Reshaping an antibody against ribosomal protein bL12c

A surface crowded with lysines and acidic residues poses a chemical problem: a binder must negotiate charges of both signs, replace the water it strips from polar groups, and cover the nonpolar patches in between. The large ribosomal subunit protein bL12c presents such a site, spread across helices, strands and loops. The binder here is an antibody Fv.

Target sequence: MNTKITNIIEDLKSLTLLEAAELIKQIEETFDVDASITSQSQAIVMPTAVDNSNKNEIEEKTEFDIILEEVPAAKKIAILKVVRSITGLGLKEAKALVESAPKMIKDNTNKENSEEIKQQLEEAGAKVSIK

Starting antibody: VH: QVQLQQSRAELARPGASVKMSCKASGYNSTKLLIQWVKQRPGQALEWIGYILTHKGITKNNQKFKDKATLTADKSSSTAYMQLSSLTSDDSAVYYCARSRFLGLYWGQGTTLTVSS VL: DIVLTQSPAILSVTPGDSVSLSCRASQSIGKLLHWYQQRSHESPRLLITYASTLESGIPSRFSGNGSGTDFTLNINSVETEDFGMYFCQQDFSSPYTFGGGTKLEIK

Computed backbone of the complex, before any changes:
Amino acid sequence: MNTKITNIIEDLKSLTLLEAAELIKQIEETFDVDASITSQSQAIVMPTAVDNSNKNEIEEKTEFDIILEEVPAAKKIAILKVVRSITGLGLKEAKALVESAPKMIKDNTNKENSEEIKQQLEEAGAKVSIK
Amino acid sequence: QVQLQQSRAELARPGASVKMSCKASGYNSTKLLIQWVKQRPGQALEWIGYILTHKGITKNNQKFKDKATLTADKSSSTAYMQLSSLTSDDSAVYYCARSRFLGLYWGQGTTLTVSS
Amino acid sequence: DIVLTQSPAILSVTPGDSVSLSCRASQSIGKLLHWYQQRSHESPRLLITYASTLESGIPSRFSGNGSGTDFTLNINSVETEDFGMYFCQQDFSSPYTFGGGTKLEIK
Repeated sequence: MNTKITNIIEDLKSLTLLEAAELIKQIEETFDVDASITSQSQAIVMPTAVDNSNKNEIEEKTEFDIILEEVPAAKKIAILKVVRSITGLGLKEAKALVESAPKMIKDNTNKENSEEIKQQLEEAGAKVSIK
Repeated sequence: QVQLQQSRAELARPGASVKMSCKASGYNSTKLLIQWVKQRPGQALEWIGYILTHKGITKNNQKFKDKATLTADKSSSTAYMQLSSLTSDDSAVYYCARSRFLGLYWGQGTTLTVSS
Repeated sequence: DIVLTQSPAILSVTPGDSVSLSCRASQSIGKLLHWYQQRSHESPRLLITYASTLESGIPSRFSGNGSGTDFTLNINSVETEDFGMYFCQQDFSSPYTFGGGTKLEIK
């Protein structure tokens, strides 16, 4: 048995509810920075709609928008290549989008995809935010 | 869904300045690209510029460079546009709009009347 | 500046008619053209993005096509709520610009 895992479990048992909430927040920030997860949004075929759709008890954020904030001139070509891949726009359209920063480049995507896109753009030299 | 609420109609004298507001509310209202557009009857809509609300970074139509100043208060999720040195040509409806990846969702507009 | 020229300026029709509204750009803008509807005393409403992508919640009687310089908004079987102004807009090049509009009115 891994002693490291056992120690982590014991520490988790000692947390108050407030401390656990803060830990979860920090874990999300840490793994967002350290891990790039490739994920595709997939259309899920749902059964016939349920009439109680008026009750969603969990209001977790499921739609993310990505803003290209800054594009350094020296990095423009590298960023353009990534933007074309992400948006599917033609070359002239993607160039226009990159030159129009700050500009939204993706909306209504999931958390995993938004973080992958952010990482790709930051690795290319862009300044990016996820809303 | 982000909702935009613009400030009330303004009446101003020539030479004065006015500052209009565009308050964003709803889920995910803190990091927006807010655009501003002028509409006068009988004329095409005119793009003024946009602002990235959490950084204050702007992109402006050069035509309005000395007329309109775009600012934002990220703590209140509010974008502002100040119009200076007003003339009768500035009488119009001014819209704020939030940017999508493609296209705009518009606020309700603020009417400015400049009269001597 | 990229000029968008809309025609006709006024289009008078009877409900049930099918119509086409034109927007022509002074230079190629790819497919970066968007269509808005503005009813009397209302703000503009997004109908179509990227020349042809129908916005969520917009009736399927609306459609768009075109690329480069020539774009068309189609309304199949006009309904009474469709009367008003229609604008095209480009966001290919700064400054972003709008067409002069087409007024769709009842005959």

Numbering runs sequentially along each chain, without a standard antibody scheme. Antibody residues are labelled heavy or light, and unlabelled residues belong to the target. All structures and outcomes are computed, and none has been checked by experiment.

At the start, heavy CDR-H1 lies against K61 and K131, CDR-H2 covers I67, E69 and P102, and CDR-H3 reaches a hydrophobic patch around L89 and M104. The light chain meets the helix bearing E93. Each round mutates the best design so far, the incumbent, and is compared with it.

Round 1 makes heavy Y50→Q in CDR-H2, which is predicted to bind more tightly. The tyrosine packs on P102 and hydrogen bonds to the backbone of S100 and P102, whereas glutamine keeps only the P102 hydrogen bond. Elsewhere, heavy K59 loses its bond to the E99 backbone, and light Y50 trades a bond to E93 for one to the G90 backbone. The contacts alone do not explain the gain, though a slimmer polar side chain may fit this backbone more easily. The variant becomes the incumbent.

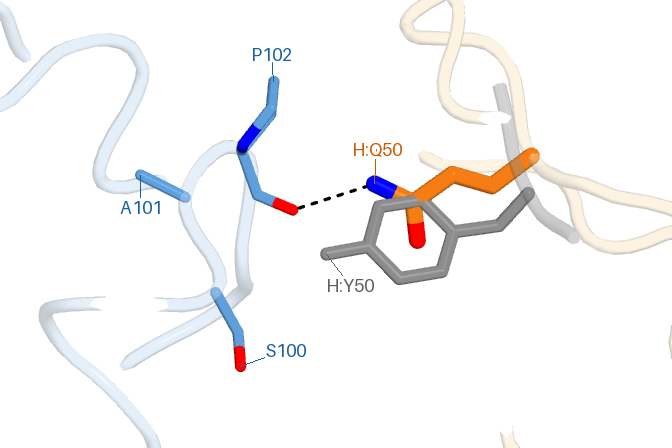
Heavy Y50→Q beside S100, A101 and P102, with the old side chain gray, the new one orange and target residues blue. Here and below, any dashes link polar atoms that lie close in one sampled model; the text follows the consensus of the predictions, so the two can differ.

Round 2 combines heavy L32→V and I57→Q with light Y50→S and Y96→L, and scores far below the incumbent. Light Y50 lies against L89 and E93 and bonds to G90, but serine makes no lasting contact. Heavy V32 only grazes K131, and light L96 loses a faint touch on S100 and K103. New packing of heavy Q57 on P102 and a salt bridge from heavy R98 to D65 do not compensate. Losing the light Y50 ring is a plausible cost, though it is not tested alone.

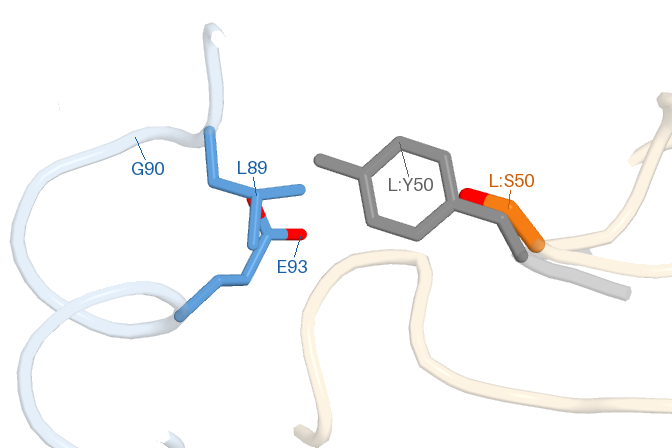
Light Y50→S with target residues L89, G90 and E93.

Round 3 tries heavy F101→P in CDR-H3, and it underperforms in silico. Phenylalanine reaches T87, L89 and L97 while its backbone hydrogen bonds to D107. Proline rests along the strand from M104 to D107 but loses both that reach and the bond. Its short ring and lack of a backbone NH probably account for this.

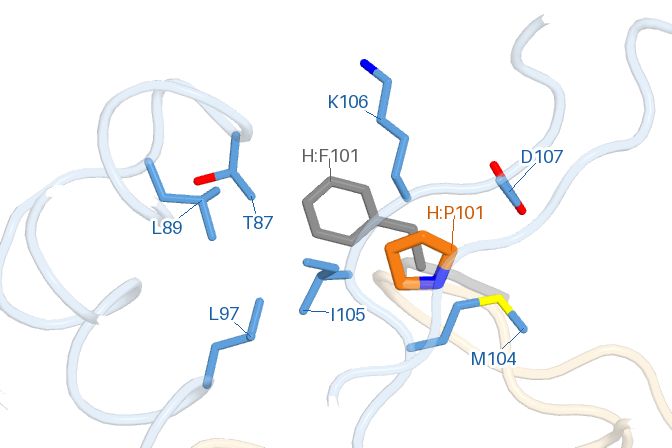
Heavy F101→P among T87, L89, L97 and the strand from M104 to D107.

In round 4, heavy L52→Y in CDR-H2 gives a better predicted binder. Tyrosine preserves the leucine's packing on I67 and E69, extends it to P102, and hydrogen bonds to E69 as heavy H54 gives up its own bond there. Heavy L33 also settles against M104. A ring tipped with a hydroxyl seems well suited to a nonpolar patch bordered by a carboxylate. This mutation is carried forward.

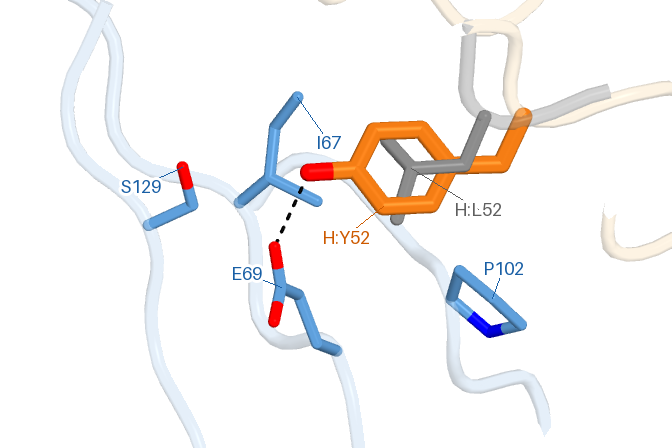
Heavy L52→Y with I67, E69, P102 and S129.

Round 5 brings heavy Y27→W and K31→R together with light K31→Y and Y96→H, a set computed to be strongly unfavorable. Heavy R31 retains the lysine's bond to S129 and packing on K131, but drops the backbone-mediated hydrogen bonds with I130 and K131. Heavy W27 shifts from E59 to E60, light Y31 keeps the backbone bond to E93, and light H96 falls out of contact. Weaker anchoring of the target's C-terminus may contribute, despite new hydrogen bonds from heavy Y52 and heavy K59.

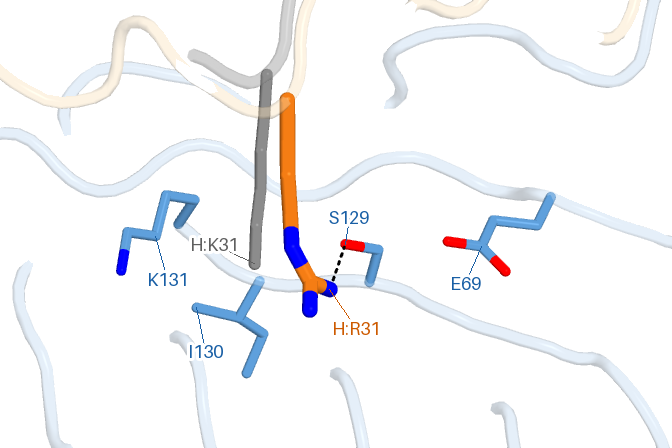
Heavy K31→R near E69, S129, I130 and K131.

Round 6 introduces heavy T30→I, K55→E and R98→Q with light T53→K, and the combination outperforms the incumbent in silico. The charge reversal at heavy 55 exchanges a salt bridge with E69 for one with K127, leaving a like charge nearby either way. Heavy I30 and heavy N28 gain backbone hydrogen bonds to K131 as heavy K31 loses its own. Heavy Q98 brushes K131, and light K53 stays off the target. Heavy R100 gains a salt bridge to D65 and heavy Y27 meets K61, while heavy F101 leaves L97. Removing positive charge near K127 and K131 may help, but no single mutation can be credited. All four are kept.

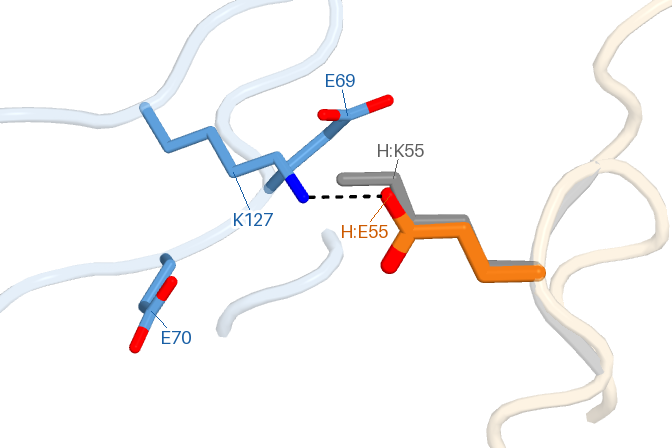
Heavy K55→E with E69, E70 and K127.

Round 7 pairs heavy N28→T with the reversions heavy Q50→Y, Y52→L and E55→K, and is predicted to bind much more weakly. The pose shifts. Threonine loses all of the asparagine's contacts with K61, D65 and K131, and neighboring CDR-H1 residues loosen too. Heavy Y50 regains its starting contacts, heavy L52 cannot hydrogen bond to E69, and heavy K55 pairs with E69 instead of K127. The result agrees with rounds 1 and 4, but leaves the separate cost of heavy T28 unknown.

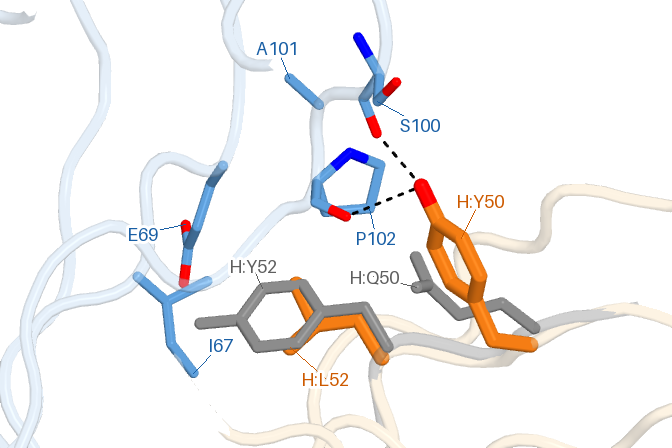
Heavy Y52→L and Q50→Y near I67, E69, S100, A101 and P102, with the old binder laid onto the new pose.

Round 8 tests heavy Y27→F and L33→R with light G30→S and Y50→R, and scores far lower. No reliable pose emerges, so the new contacts cannot be read. In the incumbent, heavy Y27 rests on K61, heavy L33 on P102, K103 and M104, and light Y50 on L89 and E93, while light G30 skims E93. Arginine at heavy 33 would bring positive charge into a largely nonpolar contact beside K103, a possible but unproven cause.

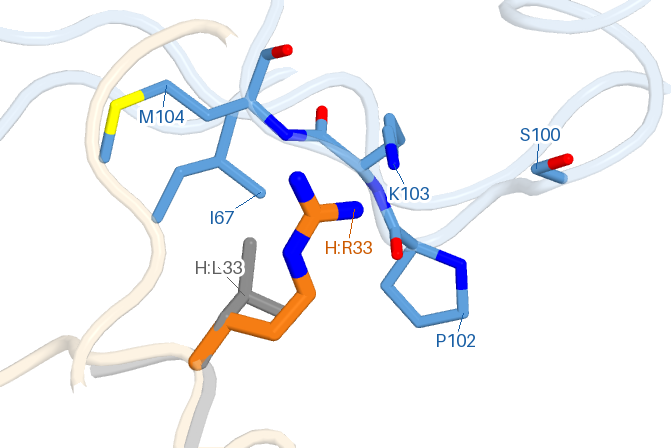
Heavy L33→R near I67, S100, P102, K103 and M104, with the variant laid onto the earlier design's pose.

Round 9 makes heavy Y27→F, L32→I and I57→L plus light S28→G, yielding a poorer predicted binder. Heavy F27 leaves K61 and only grazes E59, heavy L57 loses P102, and the backbone bond from heavy I30 to K131 disappears. Heavy I32 packs more fully on K131, while light G28 remains marginal at K92. The mutations are conservative, but small losses may add up.

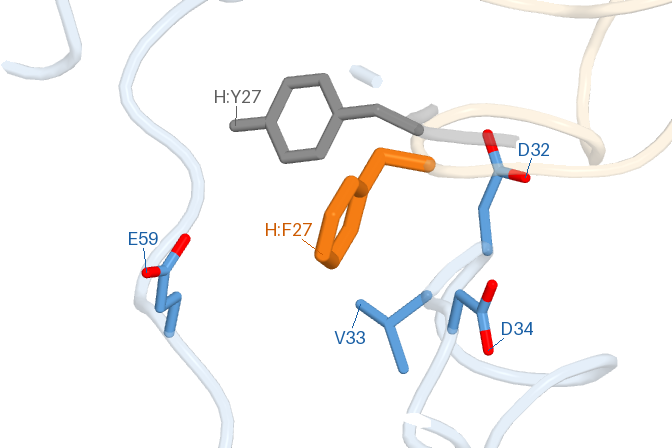
Heavy Y27→F with D32, V33, D34 and E59, the old binder laid onto the new pose.

In round 10, light G30→L, K31→R, L32→T and Y96→F together underperform badly in silico. Light L30 gains packing on E93 as light T32 nearly loses it, and light R31 preserves the backbone bond there. Light F96 makes no stable contact, and heavy F101 comes off L89. Moving bulk along CDR-L1 may disturb the fit to this helix, although the individual effects cannot be separated.

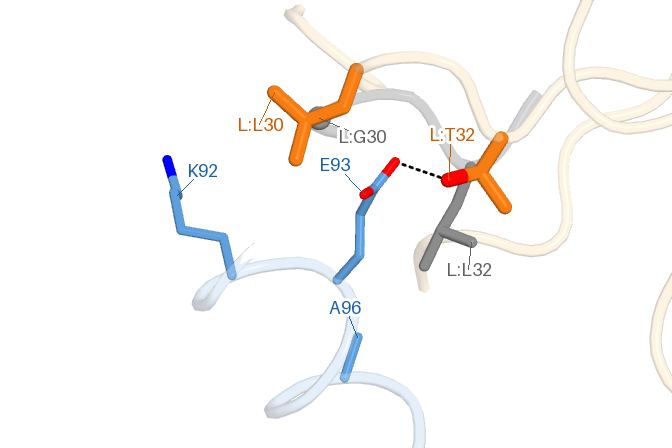
Light G30→L and L32→T beside K92, E93 and A96.

Round 11 makes heavy Q50→F alone, and predicted binding is much weaker. Phenylalanine packs on P102 but cannot hydrogen bond to its backbone, and heavy N28 and heavy I30 lose their hold on K131. Taken with round 1, this suggests that the position needs a hydrogen bond donor and prefers one without a bulky ring.

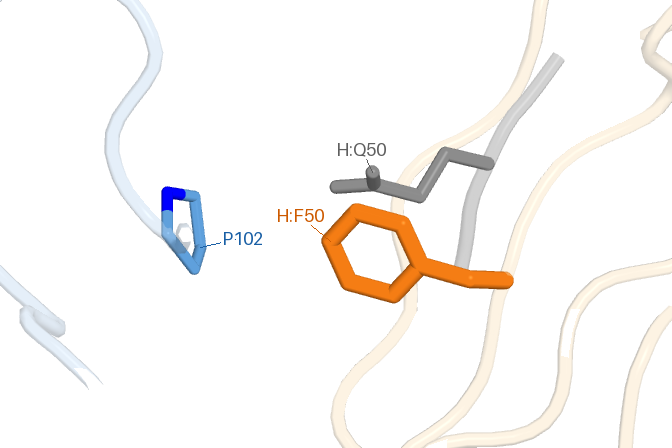
Heavy Q50→F beside P102.

Round 12, heavy K31→Y, scores below the incumbent. Tyrosine lies against S129 and K131 without making the lysine's hydrogen bonds to S129 and the I130 backbone. The backbone bonds from heavy N28 and heavy I30 to K131 also vanish, as does the packing of heavy R100 on D107. A flexible amine apparently serves this strand end better than a ring.

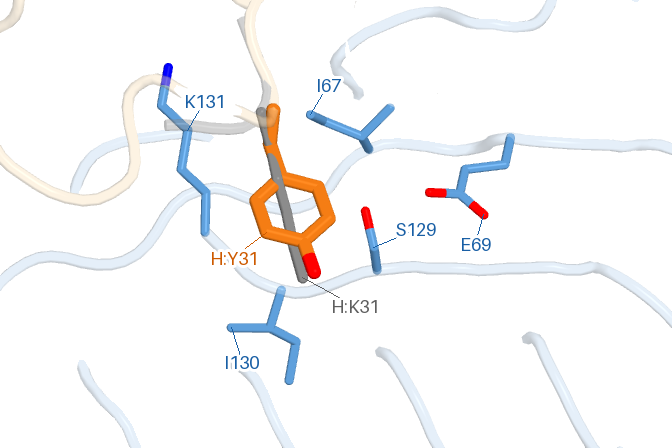
Heavy K31→Y with I67, E69, S129, I130 and K131.

Round 13 tries light L32→F in CDR-L1, and the two designs score about level. The ring adds L89 to the existing E93 contact, but heavy F101 exchanges L89 for L97 and light F92 leaves K92. Packing seems to be redistributed with no net benefit, and the incumbent stays.

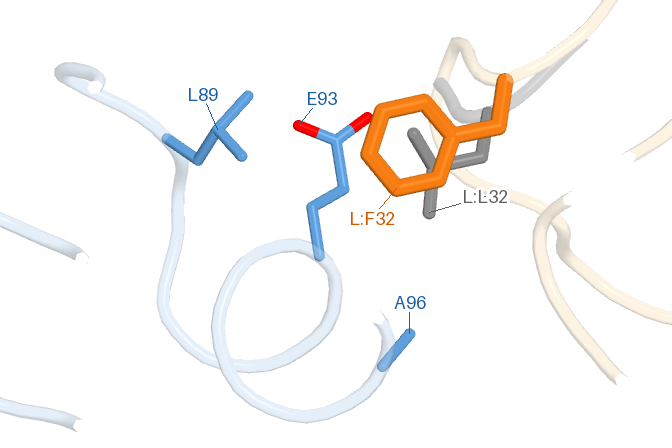
Light L32→F with L89, E93 and A96.

Round 14 makes heavy Y27→F by itself, leaving predicted binding essentially unchanged. The ring gives up K61 for a glancing contact with E59, so that packing appears dispensable. This mutation alone is therefore unlikely to explain rounds 8 and 9. The incumbent is retained.

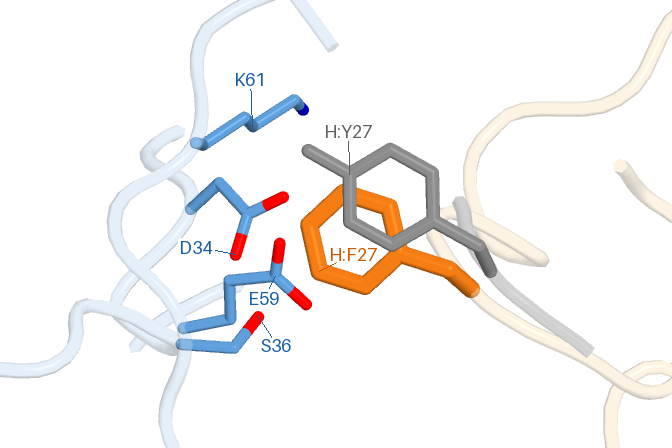
Heavy Y27→F near D34, S36, E59 and K61, with the old binder laid onto the new pose.

The best design overall is the one from round 6, carrying heavy T30→I, Y50→Q, L52→Y, K55→E and R98→Q and light T53→K. It scores far above the starting antibody, and its interface is predicted with confidence.

Final antibody: VH: QVQLQQSRAELARPGASVKMSCKASGYNSIKLLIQWVKQRPGQALEWIGQIYTHEGITKNNQKFKDKATLTADKSSSTAYMQLSSLTSDDSAVYYCAQSRFLGLYWGQGTTLTVSS VL: DIVLTQSPAILSVTPGDSVSLSCRASQSIGKLLHWYQQRSHESPRLLITYASKLESGIPSRFSGNGSGTDFTLNINSVETEDFGMYFCQQDFSSPYTFGGGTKLEIK

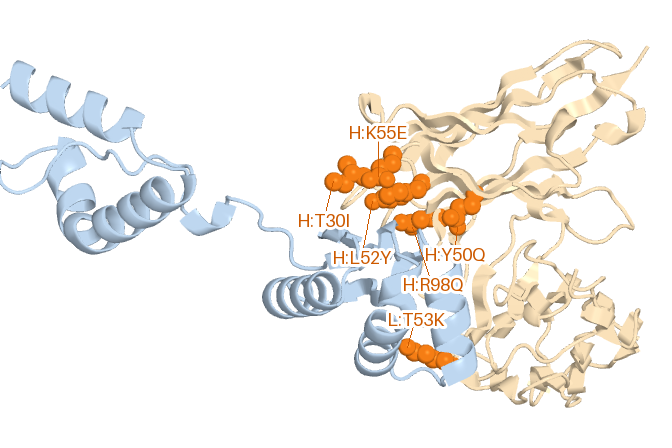
The final complex, with the target pale blue, the binder pale orange and side chains that differ from the start as orange spheres.

The predictions favor a binder that hydrogen bonds to this target's exposed backbone and covers its nonpolar patches. The clearest preferences are glutamine at heavy 50 for the P102 backbone, tyrosine at heavy 52 for I67 and E69, lysine at heavy 31 for S129 and I130, and phenylalanine at heavy 101 for the patch around L89. Evidence from combined mutations more tentatively supports asparagine at heavy 28, leucine at heavy 33, glutamate at heavy 55 and tyrosine at light 50. Heavy R100 and light D91 supply salt bridges but remain untested, while heavy 27 and light 32 tolerate phenylalanine. The predictions disfavor proline at heavy 101, rings in place of the polar side chains at heavy 31 and 50, and changes that loosen the grip of CDR-H1 on K131.